Nanobody substitutions against a DUF779 protein

The starting design is a nanobody modelled against a strand-rich face of a DUF779 domain-containing protein from Microbacterium esteraromaticum. Every structure and effect described here is computed rather than measured.

Target: MPAQQRPVGTRLTRTERQLMELLCSGTDAQSAIAREQLMQAQWGGYPHAECECFLLTFAGRAGLAPIDHDGGPFAMVEVSAHSETLGFIELWVVDGYLHSVDYMPFGDDHVQIPTRETHELTFAGRG

Starting design: QVQLQESGGGLVQAGGSLRLSCAASGRTEGITSYGWFRQAPGTEREFVAAIVLFFDKTYYADSVKGRFTISIDKAKNTVYLQMNSLKPEDTAVYYCAARVSPALSEPHTYWGQGTQVTVSS

Here is the predicted structure of the unmutated complex.
Amino acid sequence: MPAQQRPVGTRLTRTERQLMELLCSGTDAQSAIAREQLMQAQWGGYPHAECECFLLTFAGRAGLAPIDHDGGPFAMVEVSAHSETLGFIELWVVDGYLHSVDYMPFGDDHVQIPTRETHELTFAGRG
Amino acid sequence: QVQLQESGGGLVQAGGSLRLSCAASGRTEGITSYGWFRQAPGTEREFVAAIVLFFDKTYYADSVKGRFTISIDKAKNTVYLQMNSLKPEDTAVYYCAARVSPALSEPHTYWGQGTQVTVSS
């Protein structure tokens, strides 16, 4: 079972925010825009019952520049343990705005999204 | 909706080779990665190989590294698993999986029906 549900529009948890900071850690201009959006991003819900993948939402978008990105995940984080890659966490941008974080495990067994407390998380790149 | 159809399984002697195919159809333009998984009776399904299309990068379980190769023909939306130097412990049902760009209310992972690989000693 995923973590207990919160109302949509609440703050990201510490763990969710740390993951977003890593996903937005690229040195390019679009990652800088993403970091500005992240300052205003709110928790948008869990779209799937079987994982803690989560949506991002905004109370308003005034003053936020859109991210110029198309054609796949905006950024990815590699998940590993004991030097073995276990999967990837993807950050998606839709219509110029941070949209969702999705865990793509290679195995079947995940309820919780990986964290730096449980796994090695390494920025894998910007698209 | 994405549909995956595996083929190429069969019986082969130890040391032999097989090539599995996985044809993807339907709304395939959103696929971000493909993977191969396998399951032997009485065990949990295990990761074999993946190709992450965004980075054009391949990943392998330690047990198959150096023997198996994942590849893709993007024009045909078909993923392959070349399996060389096969061992009896590679015997399993092999499943293809595709990871799809998020649609908020839809599954992110689609699975094929599986194809049996049997490696005799």

Numbering is sequential along each chain, with no antibody scheme. The binder's framework residues F37 and F47, with A50 and Y59 of the CDR2 loop, gather around target F106. Also in CDR2, V52, F54 and F55 cover target M76. In CDR1, T32 hydrogen-bonds to target E90, while in CDR3, R99, S101 and H108 meet target M104, W92 and H48, respectively. Binder R45 forms a salt bridge with target D108, and binder D62 lies near the like-charged target E84. Each mutant is made from the running best, initially this design, and compared with it.

1. Q: What happens with F54L and Y59R in CDR2 and L104I in CDR3? A: The mutant is predicted to bind more weakly. Binder F54 originally lies against target P73, M76, R126 and G127, and Y59 against target T85, F88 and F106, while L104 has no lasting contact. Losing the aromatic rings may cost hydrophobic packing, but the mutant cannot be placed reliably and no single substitution can be blamed.

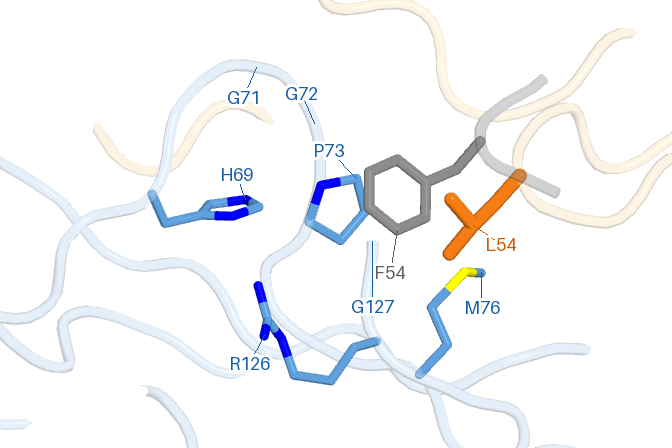
F54L near target P73, M76, R126 and G127, with the old side chain gray, the new one orange and target residues blue. Throughout, dashed lines are the polar contacts of just the one model drawn; the text goes by what most predictions agree on, which may be fewer bonds.

2. Q: How does Y59F in CDR2 fare with E106Y in CDR3? A: Predicted binding is about the same, and the running best stays. Binder F59 keeps the tyrosine's contacts with target T85, F88 and F106, suggesting that the ring matters more than its hydroxyl. Binder position 106 merely trades a glancing contact with target H48 for one with P47.

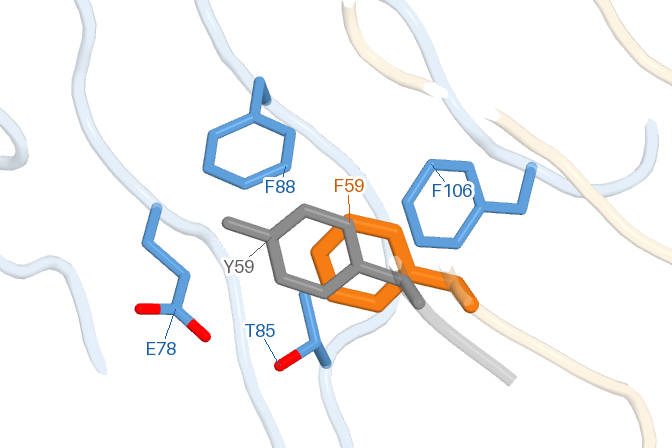
Y59F beside target E78, T85, F88 and F106.

3. Q: What does F55Y do in CDR2? A: It is predicted to be harmless, with no gain to carry forward. The ring still meets target M76 and A124, exchanging G125 for F88. Elsewhere, binder K57 gains a salt bridge with target E78, while binder E44 approaches the like-charged target D108, effects that may offset each other.

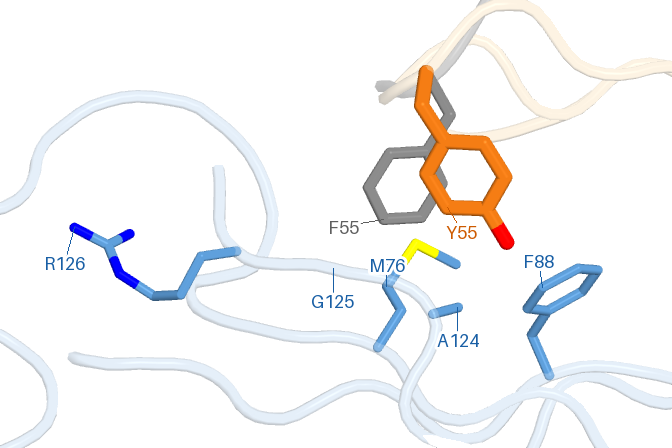
F55Y with target M76, F88, A124, G125 and R126.

4. Q: What follows from R99Q, S101G and L104G, all in CDR3? A: Predicted binding is stronger, and this mutant becomes the running best. Binder Q99 stays against target M104, its hydrogen bond moving from the backbone of target Y103 to that of P105. Where serine rested on target W92, G101 only skims W92, D102 and M104, and binder G104 now brushes target P47 and H48. Binder P102 reaches target H99, binder A103 gains a backbone hydrogen bond to target D102, and binder D62 leaves target E84. Small, flexible glycines may let the loop settle closer, though the credit belongs to the set.

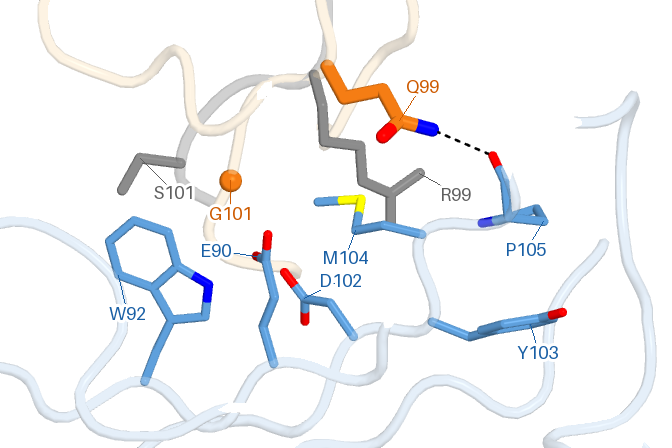
R99Q and S101G near target E90, W92, D102, Y103, M104 and P105.

5. Q: What about F55T in CDR2 with G101Y and P107S in CDR3? A: The predicted effect is strongly negative. Threonine removes the ring lying on target M76, A124 and G125, and tyrosine adds bulk where glycine skims target W92; binder P107 has no regular contact to lose. Lost packing and crowding are both plausible, but the mutant yields no trustworthy pose.

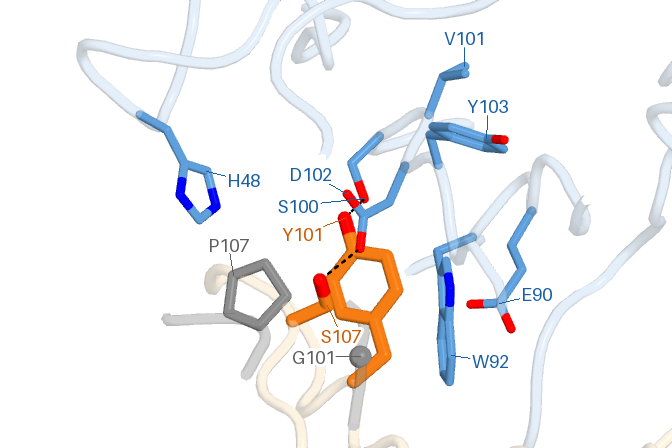
G101Y and P107S with target H48, E90, W92, S100, D102 and Y103.

6. Q: How do G104I, E106F and P107V affect CDR3? A: Together they are predicted to weaken binding greatly. Binder I104 grazes target P47 but no longer H48. Binder F106 lies against target H48 and C51, where glutamate only brushed H48, and V107 newly meets target D102 and M104. However, binder T32 loses target P73 and binder P102 loses target H99. The hydrophobic additions may disturb the fit nearby.

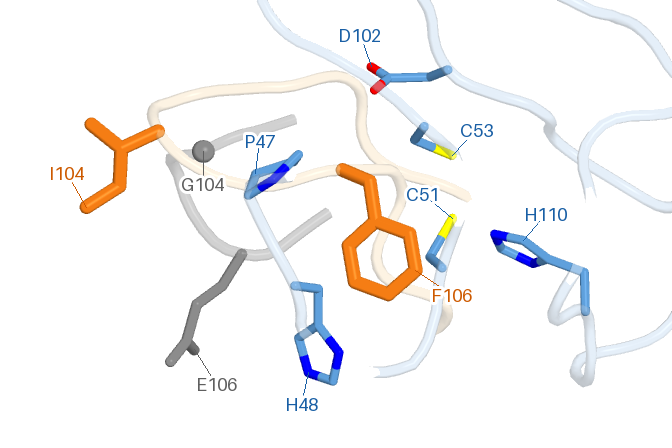
E106F and G104I near target P47, H48, C51, C53, D102 and H110, with the old binder laid onto the new pose.

7. Q: What comes of F54I in CDR2 with G101R and A103K in CDR3? A: Predicted binding is far weaker. Beforehand, binder F54 rests on target P73, and G101 and A103 both lie by target D102. Positive side chains might seem suited to that aspartate, but they are long and may not fit. With no dependable pose, this remains a guess.

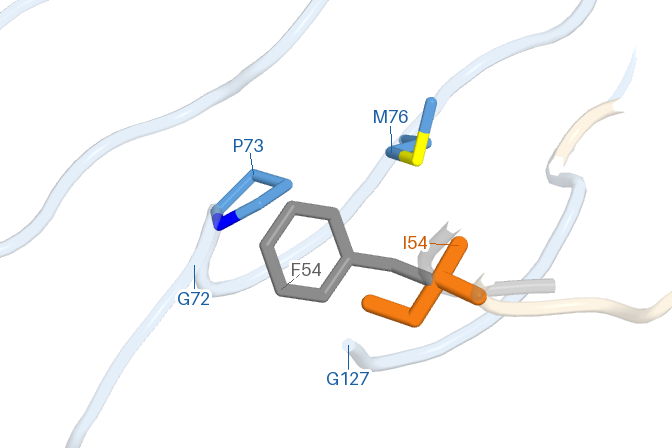
F54I beside target G72, P73, M76 and G127.

8. Q: And F54L in CDR2 with G101K and P107E in CDR3? A: This mutant is predicted to bind much more weakly. Leucine replaces the ring on target P73, lysine takes glycine's place beside target W92, and glutamate replaces a proline with no steady partner. The new contacts are too uncertain to read, though enlarging binder position 101 is a recurring suspect.

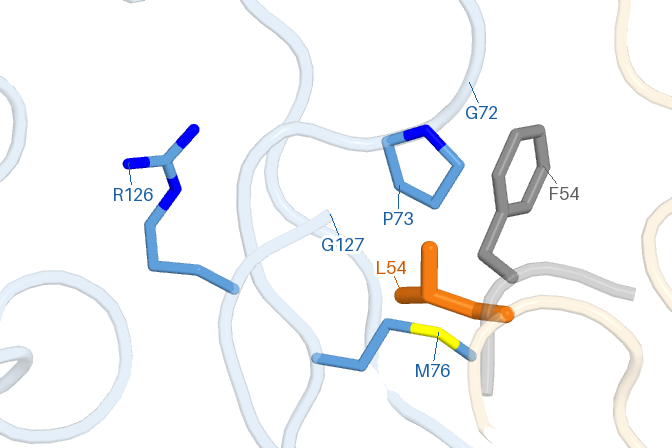
F54L among target G72, P73, M76, R126 and G127.

9. Q: What does G101W do alone in CDR3? A: It is predicted to be very harmful. Glycine sits lightly against target W92, D102 and M104, whereas with tryptophan no convincing pose emerges. This single substitution supports the inference that the loop has little room here.

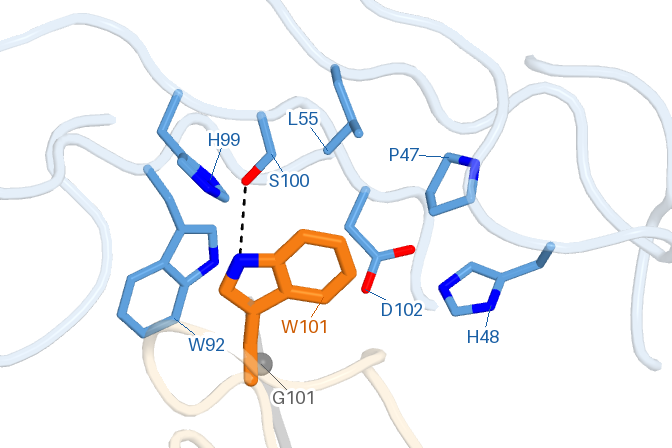
G101W with target P47, H48, L55, W92, H99, S100 and D102.

10. Q: What results from T32I in CDR1, F55L in CDR2 and P107T in CDR3? A: The predicted effect is negative and large. Binder I32 keeps target P73 and W92 but, lacking a hydroxyl, loses the hydrogen bond to E90. Binder L55 keeps target M76 but loses A124 and G125, while T107 newly meets target W92. The pose shifts, breaking the hydrogen bonds of binder Q99 and A103 and returning binder D62 to target E84. Any of these changes could contribute.

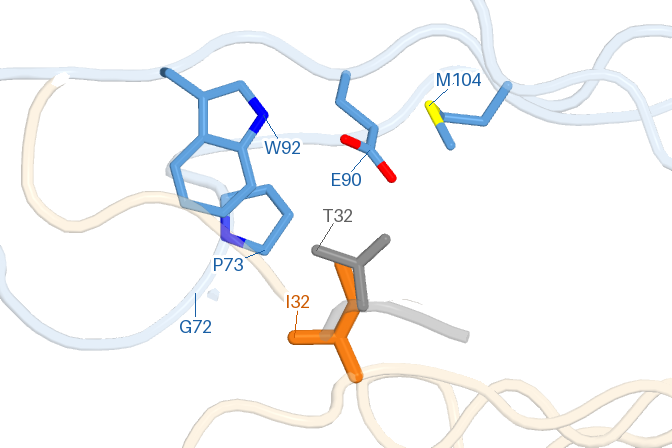
T32I near target G72, P73, E90, W92 and M104.

11. Q: How does A103T fare in CDR3? A: Predicted binding is essentially unchanged, so the running best keeps alanine. Threonine retains the backbone hydrogen bond to target D102, lies against target P47 and D102, and hydrogen-bonds to target H48, as do the backbones of binder G104 and E106. The contacts do not explain why these additions bring no gain.

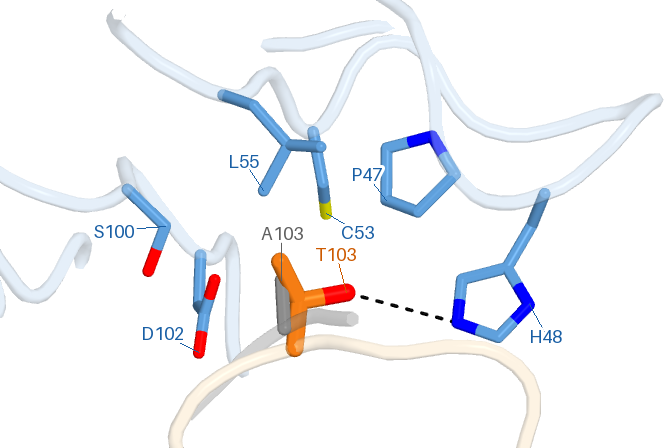
A103T among target P47, H48, C53, L55, S100 and D102.

12. Q: What is the effect of E106G in CDR3? A: It is predicted to strengthen binding and joins the running best. Glutamate and glycine both only graze target H48, but binder H108 gains a hydrogen bond to the backbone of target Y103. Since the uncharged tyrosine brought no gain alongside Y59F, glycine's small size or flexibility is a likelier explanation than charge removal alone.

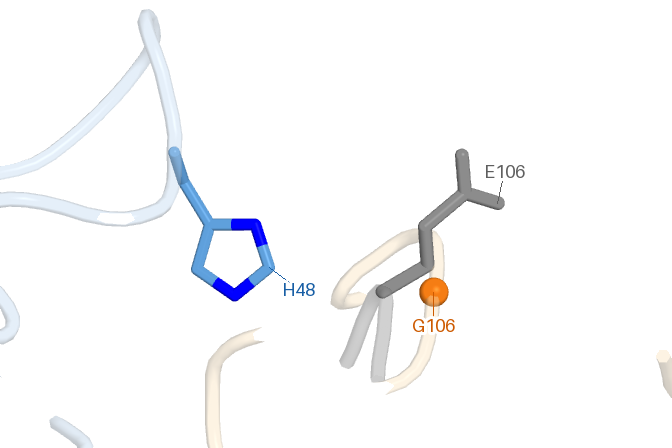
E106G beside target H48.

13. Q: What happens with Y59S in CDR2 and G101E in CDR3? A: The pair is predicted to bind far more weakly. In a different pose, binder S59 loses target F106 and only skims E78, T85 and F88. Binder E101 hydrogen-bonds to target W92 and presses on D102 and M104, placing its negative charge near target E90 and D102. Repulsion and the missing ring may both hurt, although the other substitutions for G101 suggest that bulk matters regardless of charge.

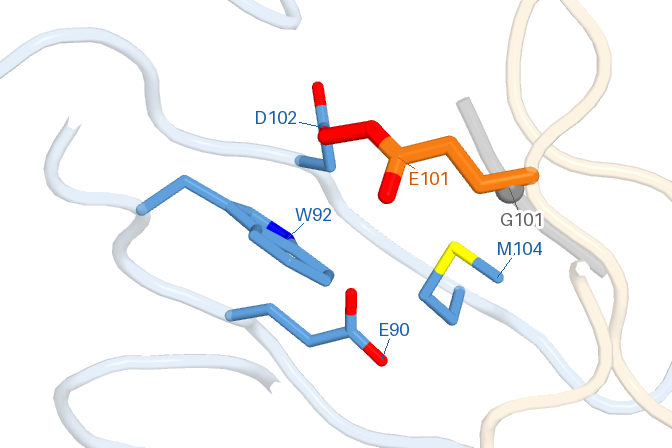
G101E near target E90, W92, D102 and M104, with the old binder laid onto the new pose.

14. Q: How does F54Q in CDR2 combine with P102Q in CDR3? A: The predicted effect is positive, and both enter the running best. Binder Q54 keeps target P73, M76 and G127, gives up G125 and R126, and hydrogen-bonds to the backbone of P73. Where proline rested on target W92 and H99, binder Q102 only brushes W92 and D102. The pose shifts: binder Q99 gains a hydrogen bond to the backbone of target D108, binder T32 loses target P73 and E90, and binder D62 nears target E84. Removing a rigid proline may let the loop adjust.

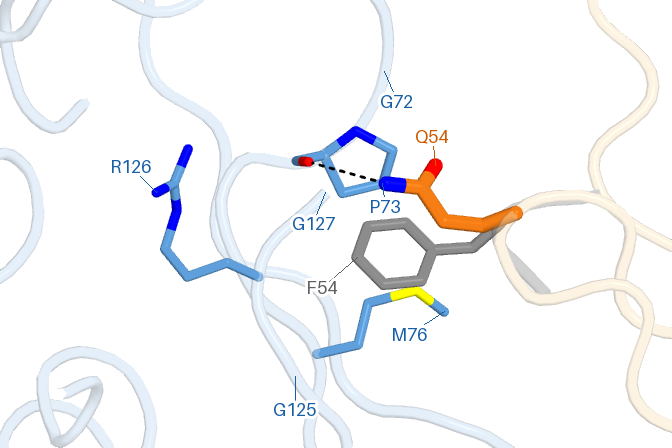
F54Q with target G72, P73, M76, G125, R126 and G127.

15. Q: What does reversing the CDR2 substitution with Q54F do? A: Predicted binding stays about level, and the running best retains glutamine. Phenylalanine lies against target P73, R126 and G127, without the hydrogen bond or the M76 contact. Either residue seems to serve, which points to P102Q as the likelier source of the previous gain.

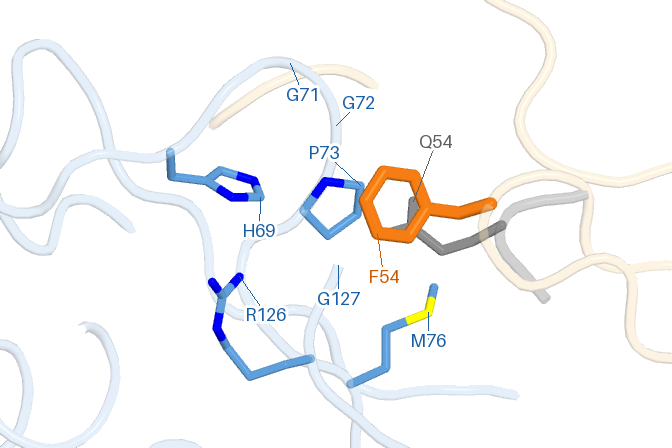
Q54F near target P73, M76, R126 and G127.

16. Q: What about D56G in CDR2 with Q102P and H108R in CDR3? A: The combination is predicted to weaken binding. Binder position 56 has no lasting contact either way, and proline returns to target W92 and H99. Where histidine grazed target D109, binder R108 meets target H48, C51 and C53 and hydrogen-bonds to the backbone of target Y103. As the pose shifts, binder T32 regains target P73 and E90, but binder Q99 loses its bond to target D108 and A103 leaves target W92. Restoring proline may undo its replacement's benefit, though it is not isolated here.

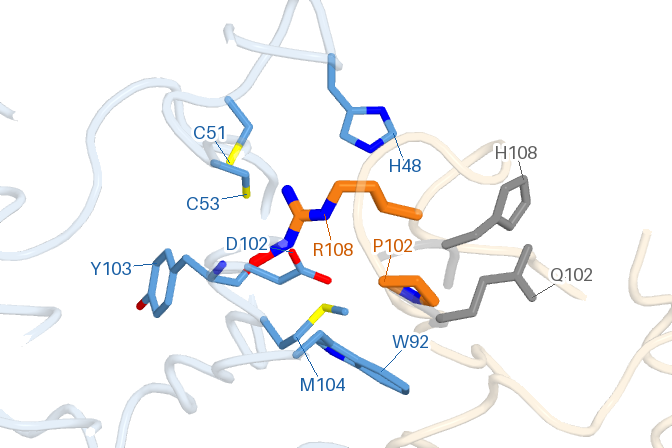
H108R and Q102P with target H48, C51, C53, W92, D102, Y103 and M104.

17. Q: What does H108R do by itself in CDR3? A: It is predicted to be strongly harmful, more so than in the preceding combination. Arginine, like histidine, only grazes target D109, and binder A103 gains contact with target H99. These small differences do not account for the loss.

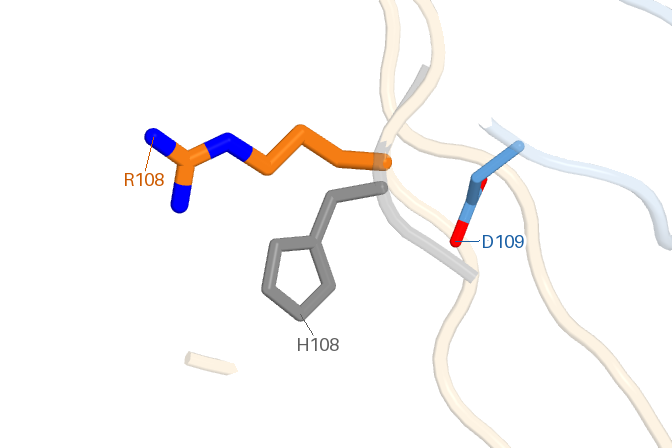
H108R beside target D109.

The best design overall is mutant 14, which carries F54Q, R99Q, S101G, P102Q, L104G and E106G. It has a confidently modelled interface and is predicted to bind far more tightly than the start.

Final design: QVQLQESGGGLVQAGGSLRLSCAASGRTEGITSYGWFRQAPGTEREFVAAIVLQFDKTYYADSVKGRFTISIDKAKNTVYLQMNSLKPEDTAVYYCAAQVGQAGSGPHTYWGQGTQVTVSS

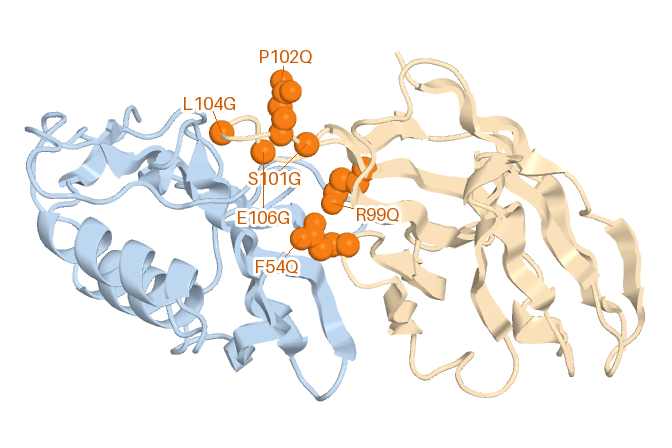
The whole final complex, with the target pale blue, the binder pale orange and side chains that differ from the start as orange spheres.

Against this target, the predictions favor hydrophobic cover for target F106, F88 and M76, supplied by binder F37, F47, A50, V52, F55 and Y59. Phenylalanine or tyrosine serves at binder positions 55 and 59, and glutamine or phenylalanine at 54. Mutants with non-aromatic residues at 55 or 59 fare worse, though always alongside other substitutions.

In CDR3, the predictions favor a small, flexible loop, with glycine at 101, 104 and 106 and glutamine at 99 and 102. In the final model, binder Q99 hydrogen-bonds to the backbone of target P105 and D108, A103 rests on target W92, and the backbone of G104 bonds to target H48, S100 and D102. Binder S105 also bonds to target H48, while P107 and T109 hold target D109. The clearest things to avoid are bulk at binder position 101 and arginine at 108, and extra contacts alone are no assurance of stronger predicted binding.